The site on this Bacteroidota methyltransferase type 11 poses a mixed chemical problem. Its helices present leucines and an alanine beside positively charged arginine and lysine, while an adjoining loop and strands offer an aspartate and exposed backbone. A binder has to cover nonpolar surface while accommodating charges and hydrogen-bonding groups that would otherwise face water.

Target sequence: MVEVFKTTVNSRTNALLLLEQIHNTYSSYTANFDLEDCDRILRVECASGKVDELCLIRLLQKAGFDAAVLEDESC

Starting antibody Fv: VH: EVQLVQSGAEVKKPGSSVKVSCKASGGTFNNFAISWVRQAPGQGLEWMGVIIRLFGKINYAQKFQGRVTITADESTSTAYMELSSLRSEDTAVYYCARGEVFPPYLESWGQGTLVTVSS VL: NFMLTQPHSVSESPGKTVTISCTRSSGKILYYLVQWYQQRPGSAPTTVIYEEDKRPSGVPDRFSGSIDSSSNSASLTISGLKTEDEADYYCQSADNFAGSWVFGGGTKLTVL

The two are predicted to dock like this:
């Protein structure tokens, strides 16, 4: 399963710190940021199961950022 | 156990600035989120801003944008809030509050700092 | 921007249960962190619920938090009311897309 989020993350340094936290917390997830996208995309994949969207959103919120599931449209 | 100790009460004149300190003692300093919240006499709580040290992130409430500066000094475990161009309606008790970012820990509040703005 | 709406006051007798509501004006409350703070007269606030339903160490289990998605609200429930629970209670949530941390207007709990 793949989930795609718009985020408020706007620096590569912070994106790398957040990716480290995501991978440390969810060892079965593979994540990356596309900071060039106007929505500052976070993409998360779990090959073996479902991605827990709410937990990922809360992880970014606790760090002072925000995230929302990107429905079927991007800019 | 983390305790937050704020600087003492201040009396200021309109147009001046105030800088309130918030020193953390006990616990670990890592992954802090330090919020500043004020309460005017007889009023509710009002958020001013937050600094999140791990990410170098500072968010200010729109109401205070341009007048408030929030900083932190890791070497002394102290956060600061400076409010400029003071007015009488800035008379309030100013609180700092600390939460940890990862993993989540208990949030702690400072004792409050009364700032009185009068001519 | 969003608002959090709380009742101005609630009252109940010792030993009874009270529920304080906190309704979010826009955005689904389920997707945002919600905290509850207690402030006794003359004192700094303390956290009684964080992350919707979690209690800090030292907070009695008679304090509980919940979310109702259908009414887009959070609730603080205090059972077995004691006179020491008489205080102001504030909910708090955020929208970091907007850079907004918002407190509810506060609810004065009277224990009669």

All structures and outcomes here come from computational prediction rather than measurement, so real binding may differ. Binder residues are marked HC (heavy chain) or LC (light chain) and numbered sequentially along each chain. Each variant is made from the parent, the best design so far, and compared with it.

## Variant 1

Changing LC tyrosine 31 to lysine and LC glutamate 51 to arginine gives a variant that greatly underperforms in silico. In the parent, LC Tyr31 rests against target Leu54 and hydrogen-bonds through its backbone to target Gln61, while LC Glu51 forms a salt bridge with target Lys62. The variant has no reliable predicted pose. Arginine facing lysine is plausibly repulsive, but the loss of the aromatic ring may also contribute.

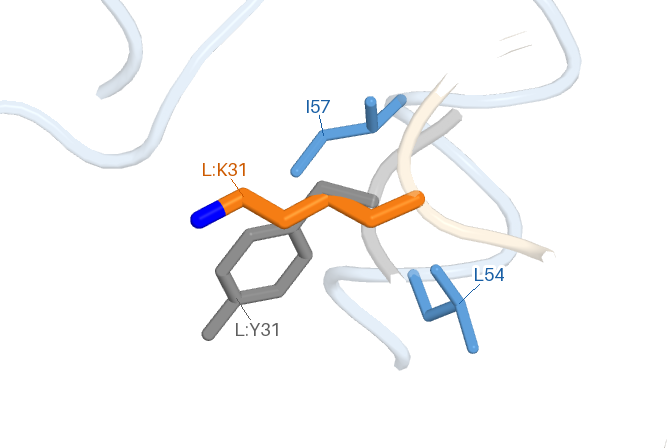
LC tyrosine 31 to lysine is shown near target Leu54 and Ile57, with the old side chain gray, the new one orange and target residues blue. Dashes in these pictures mark polar contacts in a single prediction; the text counts only contacts that most of the models share.

## Variant 2

LC glutamate 52 to tyrosine, on its own, underperforms in silico. The glutamate pairs with target Arg58, and with tyrosine there the antibody cannot be placed with confidence. A neutral ring cannot supply that salt bridge, which probably explains the decline.

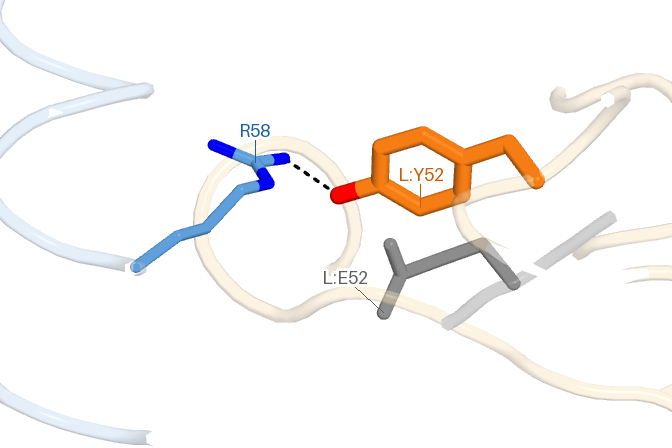
LC tyrosine 52 replaces glutamate beside target Arg58.

## Variant 3

With LC leucine 30 to glutamine and LC phenylalanine 97 to leucine, the design underperforms by a wide margin in silico. The parent's LC Leu30 backbone hydrogen-bonds to target Arg58. LC Phe97 lies across target Lys6, Thr7, Thr8, Asp66, Ala67 and Ala68, with a backbone hydrogen bond to that aspartate. Leucine may cover this broad patch less well than a flat ring, although the variant's pose is uncertain and neither replacement is tested alone.

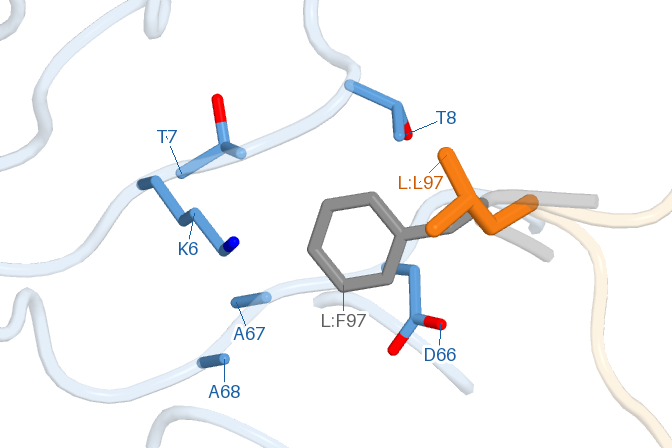
LC phenylalanine 97 to leucine appears against target Lys6 to Thr8 and Asp66 to Ala68.

## Variant 4

This variant combines LC tyrosine 31 to phenylalanine, LC glutamate 52 to lysine and LC phenylalanine 97 to methionine, and it underperforms severely in silico. No dependable complex emerges. Possible causes include a positive charge replacing the partner of target Arg58, and a flexible chain replacing the ring over the target's strands.

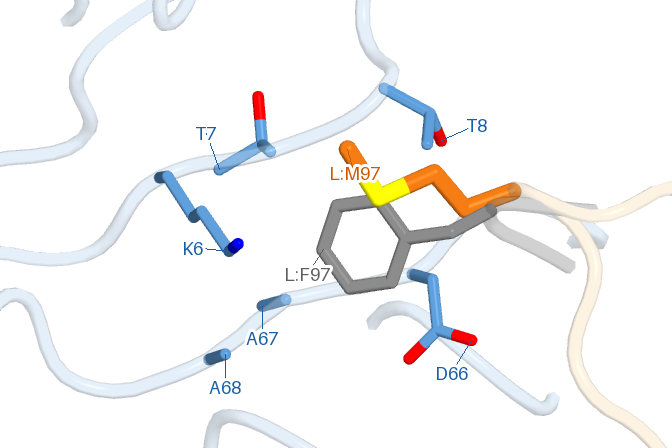
LC phenylalanine 97 to methionine is overlaid on the parent's pose, with target Lys6 to Thr8 and Asp66 to Ala68.

## Variant 5

Replacing HC phenylalanine 55 with proline makes the design underperform in silico. The phenylalanine nestles among target Asn14, Leu17, Leu18, Ala63 and Phe65, and its backbone hydrogen-bonds to that asparagine. The variant's placement is unresolved, but proline would probably fill less of this largely nonpolar patch and could distort the binder's loop.

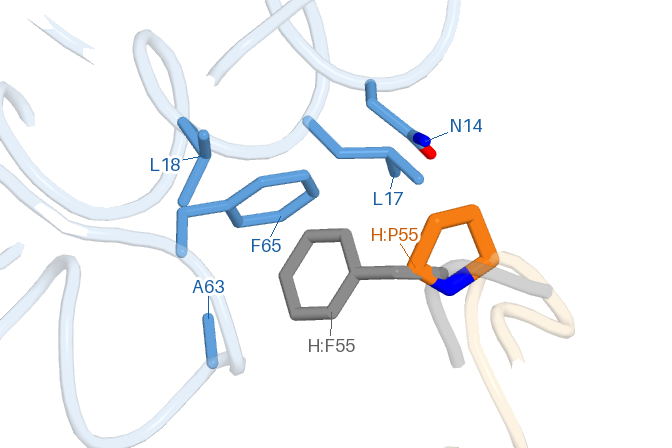
HC phenylalanine 55 to proline is overlaid on the parent's pose among target Asn14, Leu17, Leu18, Ala63 and Phe65.

## Variant 6

Together, HC isoleucine 52 to tryptophan, LC asparagine 96 to valine and LC phenylalanine 97 to tyrosine greatly underperform in silico. In the parent, HC Ile52 touches target Ala63, while LC Asn96 lies along target Gly64 to Asp66 and hydrogen-bonds to the target's Phe65 backbone. Valine's side chain cannot make that bond, and the larger aromatics may crowd the interface. Without a trustworthy pose, these remain guesses.

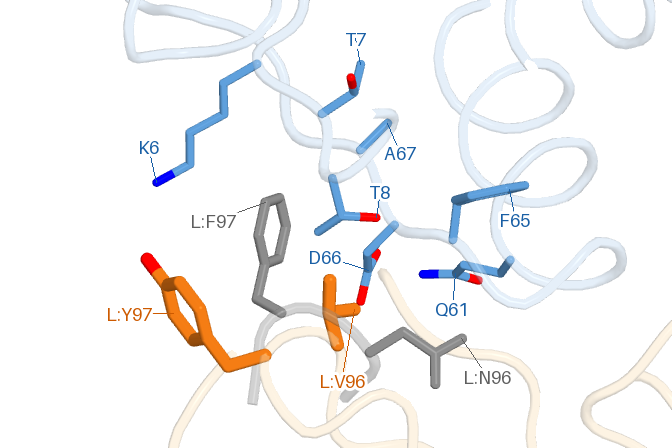
LC phenylalanine 97 to tyrosine and LC asparagine 96 to valine are overlaid on the parent's pose near target Lys6 to Thr8, Gln61 and Phe65 to Ala67.

## Variant 7

The variant carrying HC arginine 53 to proline, HC lysine 57 to asparagine and LC glutamate 52 to aspartate underperforms in silico. The parent's HC Arg53 has no consistent target contact, whereas HC Lys57 leans on target Gly64 and Phe65. The new arrangement is uncertain. Proline might reshape its loop, asparagine might cover less surface, or aspartate might fall short of target Arg58. The starting design remains the parent.

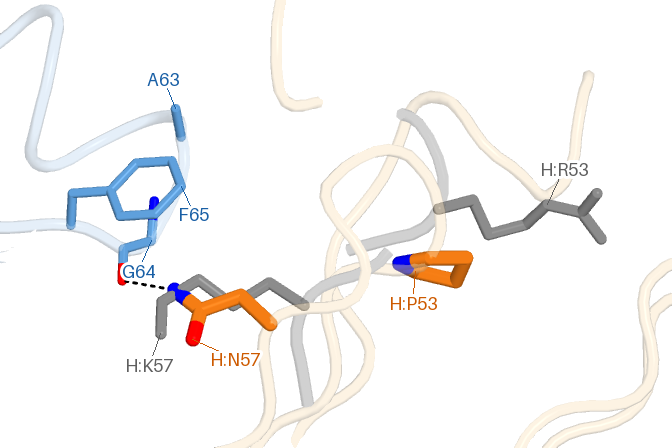
HC lysine 57 to asparagine and HC arginine 53 to proline are shown with target Ala63, Gly64 and Phe65.

## Variant 8

With HC phenylalanine 102 to tryptophan, HC proline 104 to histidine and LC tyrosine 32 to lysine, the design outperforms the parent in silico. HC Trp102 keeps the old ring's contacts with target Gln21, Leu59 and Ala63, extends to target Leu18 and Lys62, and hydrogen-bonds to the target's Leu59 backbone. HC His104, like the proline, only grazes target Lys62. LC Lys32 trades the tyrosine's marginal contacts for a salt bridge with target Asp66.

Elsewhere, target Lys62 gains a hydrogen bond with the HC Pro103 backbone and contact with HC Tyr105, while HC Ile52 leaves target Ala63 and LC Leu30 loses its bond to target Arg58. This comparison cannot divide the credit, and all three replacements are carried forward.

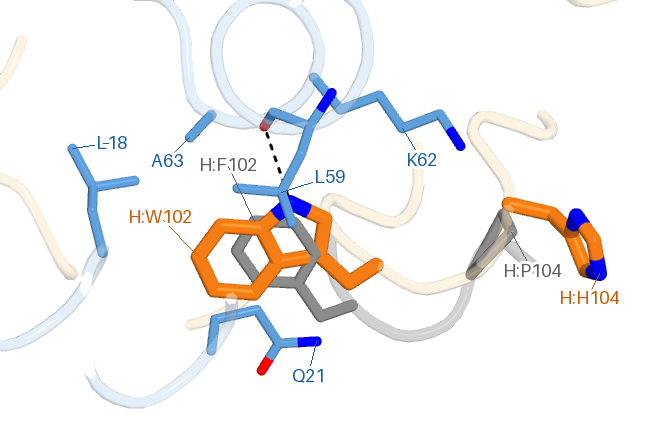
HC phenylalanine 102 to tryptophan and HC proline 104 to histidine appear with target Leu18, Gln21, Leu59, Lys62 and Ala63.

## Variant 9

Pairing LC leucine 30 to isoleucine with LC alanine 98 to serine yields a variant that outperforms in silico. LC Ile30 restores the backbone hydrogen bond to target Arg58, while LC position 98 makes no persistent contact before or after. Either replacement might act indirectly by adjusting loop shape. Both enter the parent.

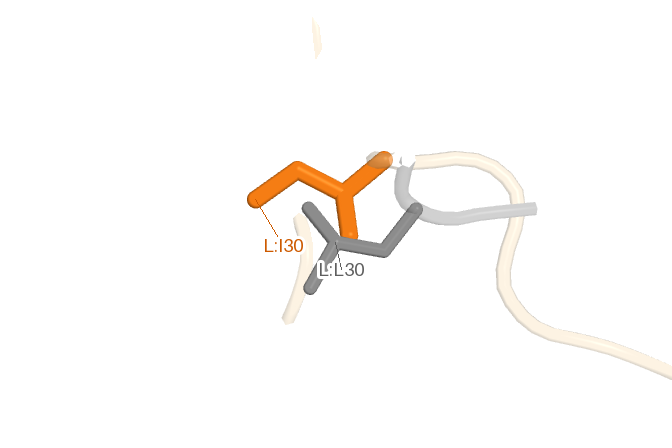
LC leucine 30 to isoleucine is shown with no target residue near enough to draw.

## Variant 10

HC lysine 57 to leucine, LC leucine 33 to isoleucine and LC asparagine 96 to phenylalanine jointly underperform by a large margin in silico. HC Leu57 still meets target Gly64 and Phe65, but LC Ile33 loses target Arg58 and Lys62, retaining only Gln61. LC Phe96 gains contact with target Gln61 and gives up the hydrogen bond to the target's Phe65 backbone. HC His104 settles against target Lys62, which loses its bond to HC Pro103. The losses apparently outweigh the added packing.

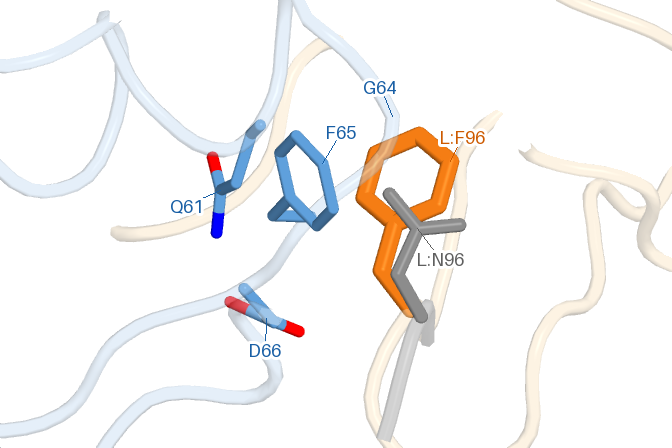
LC asparagine 96 to phenylalanine appears beside target Gln61 and Gly64 to Asp66.

## Variant 11

Returning HC tryptophan 102 to phenylalanine underperforms in silico. The smaller ring no longer reaches target Leu18 and lacks the indole NH to bond with the target's Leu59 backbone. The HC Pro103 bond to target Lys62 also disappears, though HC His104 now contacts that lysine. This isolated replacement supports a contribution from tryptophan in variant 8, probably through its reach and hydrogen bond in this pose.

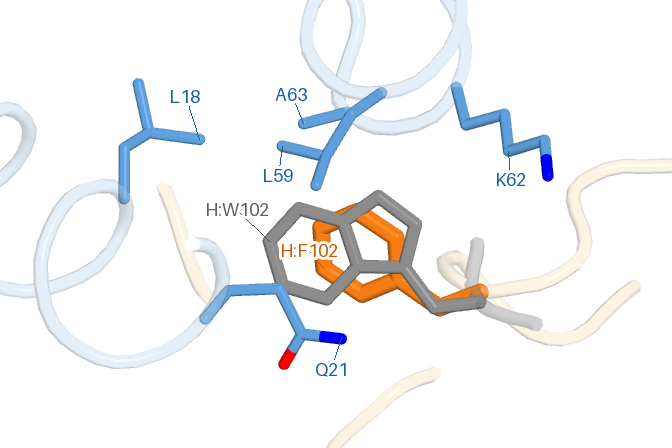
HC tryptophan 102 to phenylalanine is shown among target Leu18, Gln21, Leu59, Lys62 and Ala63.

## Variant 12

The combination of HC tryptophan 102 to histidine and LC asparagine 96 to leucine roughly matches the parent in silico. HC His102 touches only target Lys62, and LC Leu96 lacks the bond to the target's Phe65 backbone. The pose shifts, however: HC Phe55 leaves target Asn14 and Leu17, HC Pro103 meets target Gly64, and HC His104 contacts target Gln61 and bonds to the target's Phe65 backbone itself. This rearrangement may offset the losses. Neither replacement is kept.

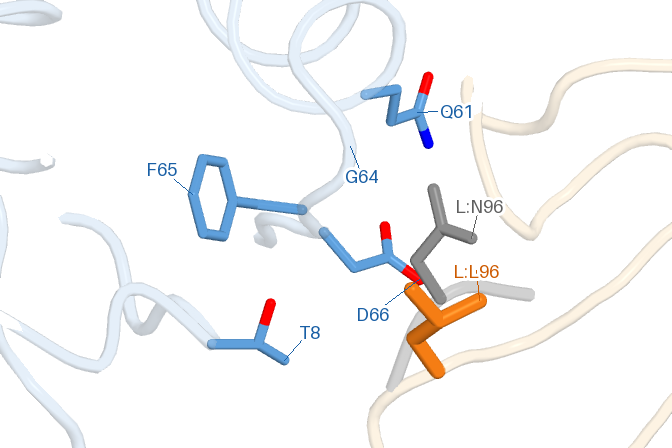
LC asparagine 96 to leucine is shown with target Thr8, Gln61 and Gly64 to Asp66.

## Variant 13

After LC lysine 32 to phenylalanine and LC glutamate 52 to aspartate, the design greatly underperforms in silico. The original residues form salt bridges with target Asp66 and Arg58, respectively, and the variant has no well-defined pose. Phenylalanine removes a charge and aspartate shortens the reach of another, but their effects cannot be separated here.

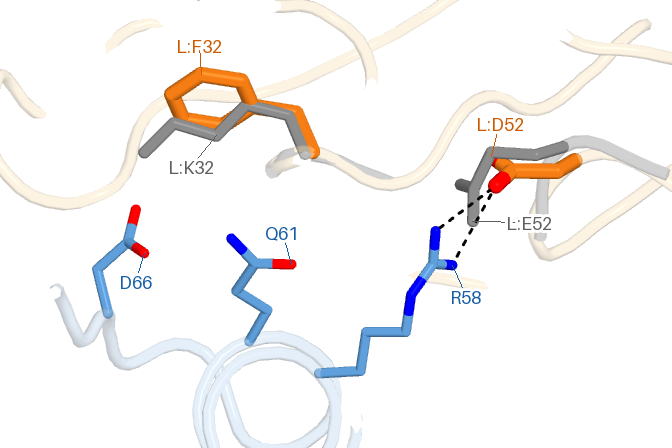
LC lysine 32 to phenylalanine and LC glutamate 52 to aspartate appear near target Arg58, Gln61 and Asp66.

## Variant 14

Returning LC lysine 32 to tyrosine outperforms the parent in silico. The salt bridge with target Asp66 gives way to faint contact with target Arg58, Gln61 and Asp66, so the contacts do not explain the gain. That bridge seems dispensable, which points to LC Asp52 or the missing ring hydroxyl as the trouble in variant 13. The tyrosine is carried forward.

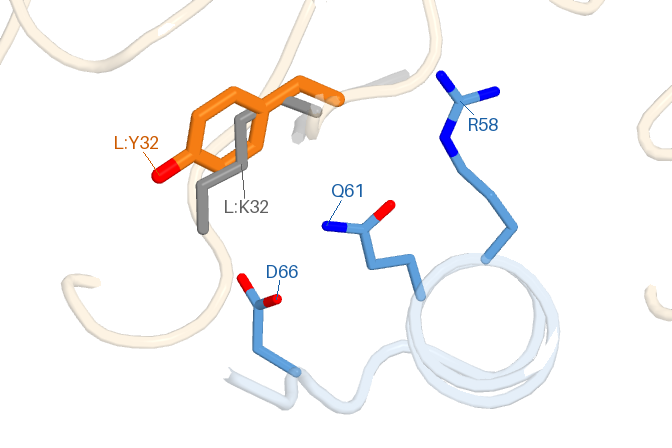
LC lysine 32 to tyrosine is shown near target Arg58, Gln61 and Asp66.

## Variant 15

The single replacement of LC asparagine 96 to glycine underperforms severely in silico. The backbone hydrogen bond to target Asp66 survives, but packing along target Gly64 to Asp66 and the bond to the target's Phe65 backbone vanish. Unlike leucine in variant 12, glycine offers no side chain, and no substitute contacts appear. Its flexibility may add to the cost.

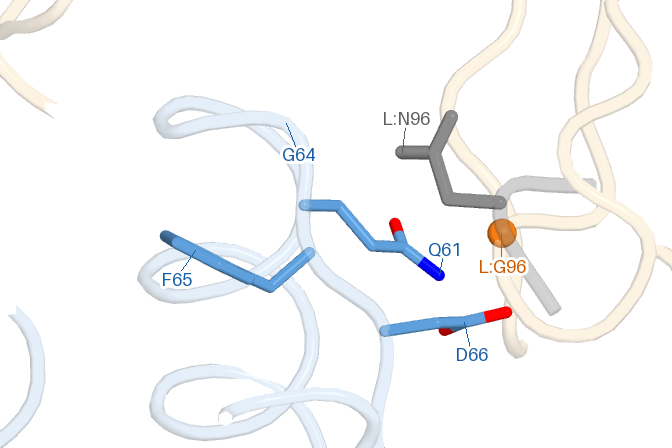
LC asparagine 96 to glycine appears beside target Gln61 and Gly64 to Asp66.

## Variant 16

A variant with LC tyrosine 31 to aspartate, LC asparagine 96 to glutamate and LC phenylalanine 97 to glutamine greatly underperforms in silico. Its position on the target is unreliable. LC Glu96 would bring another negative charge toward target Asp66, already close to LC Asp95, and LC Gln97 removes the aromatic cover from the target's strands. Either could contribute, as could LC Asp31.

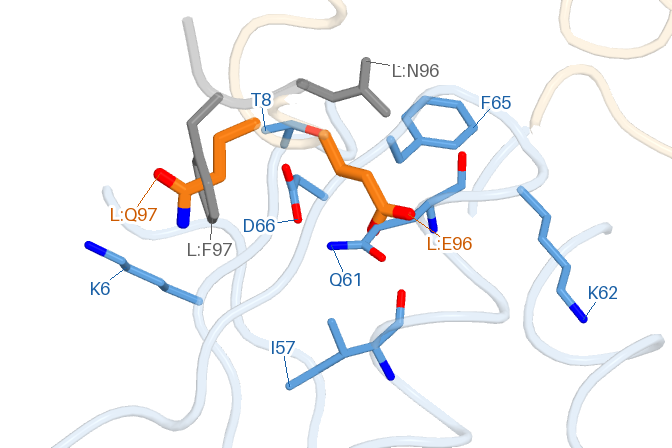
LC asparagine 96 to glutamate and LC phenylalanine 97 to glutamine are overlaid on the parent's pose near target residues including Lys6, Thr8, Phe65 and Asp66.

## The final design and what the target favors

Variant 14 is the best overall and far outperforms the start in silico, with moderate confidence in its predicted interface. It differs from the start by HC Trp102, HC His104, LC Ile30 and LC Ser98.

Final sequence: VH: EVQLVQSGAEVKKPGSSVKVSCKASGGTFNNFAISWVRQAPGQGLEWMGVIIRLFGKINYAQKFQGRVTITADESTSTAYMELSSLRSEDTAVYYCARGEVWPHYLESWGQGTLVTVSS VL: NFMLTQPHSVSESPGKTVTISCTRSSGKIIYYLVQWYQQRPGSAPTTVIYEEDKRPSGVPDRFSGSIDSSSNSASLTISGLKTEDEADYYCQSADNFSGSWVFGGGTKLTVL

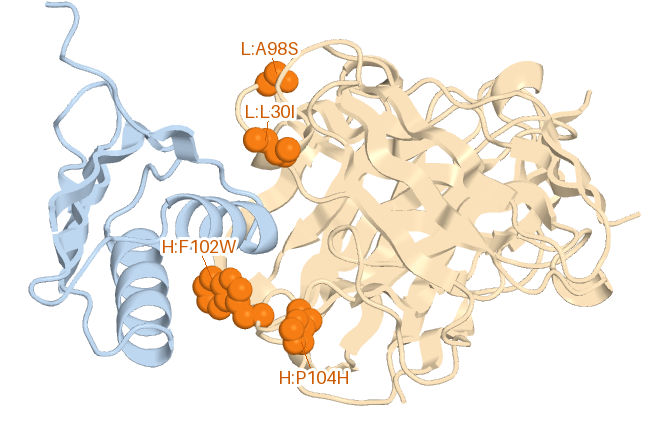
The whole final complex shows the target in pale blue, the binder in pale orange and side chains that differ from the start as orange spheres.

The predictions favor aromatic cover over the target's helices, from HC Phe55 and from HC Trp102, which also bonds to the target's backbone. They favor a side chain at LC 96 that packs along the target's loop, with a hydrogen-bond partner for target Phe65, and asparagine supplies both. LC Glu52 suits target Arg58. LC Glu51 opposite target Lys62, LC Leu33 against the same helix and LC Phe97 over the strands also look worth keeping, as does the LC Ile30 and Ser98 pair, although that evidence comes from combined replacements.

The predictions argue against proline at HC 55 and glycine at LC 96 and, less directly, against like charges facing target Arg58, Lys62 or Asp66. An extra salt bridge need not help either: at LC 32, they prefer a lightly touching tyrosine to a paired lysine.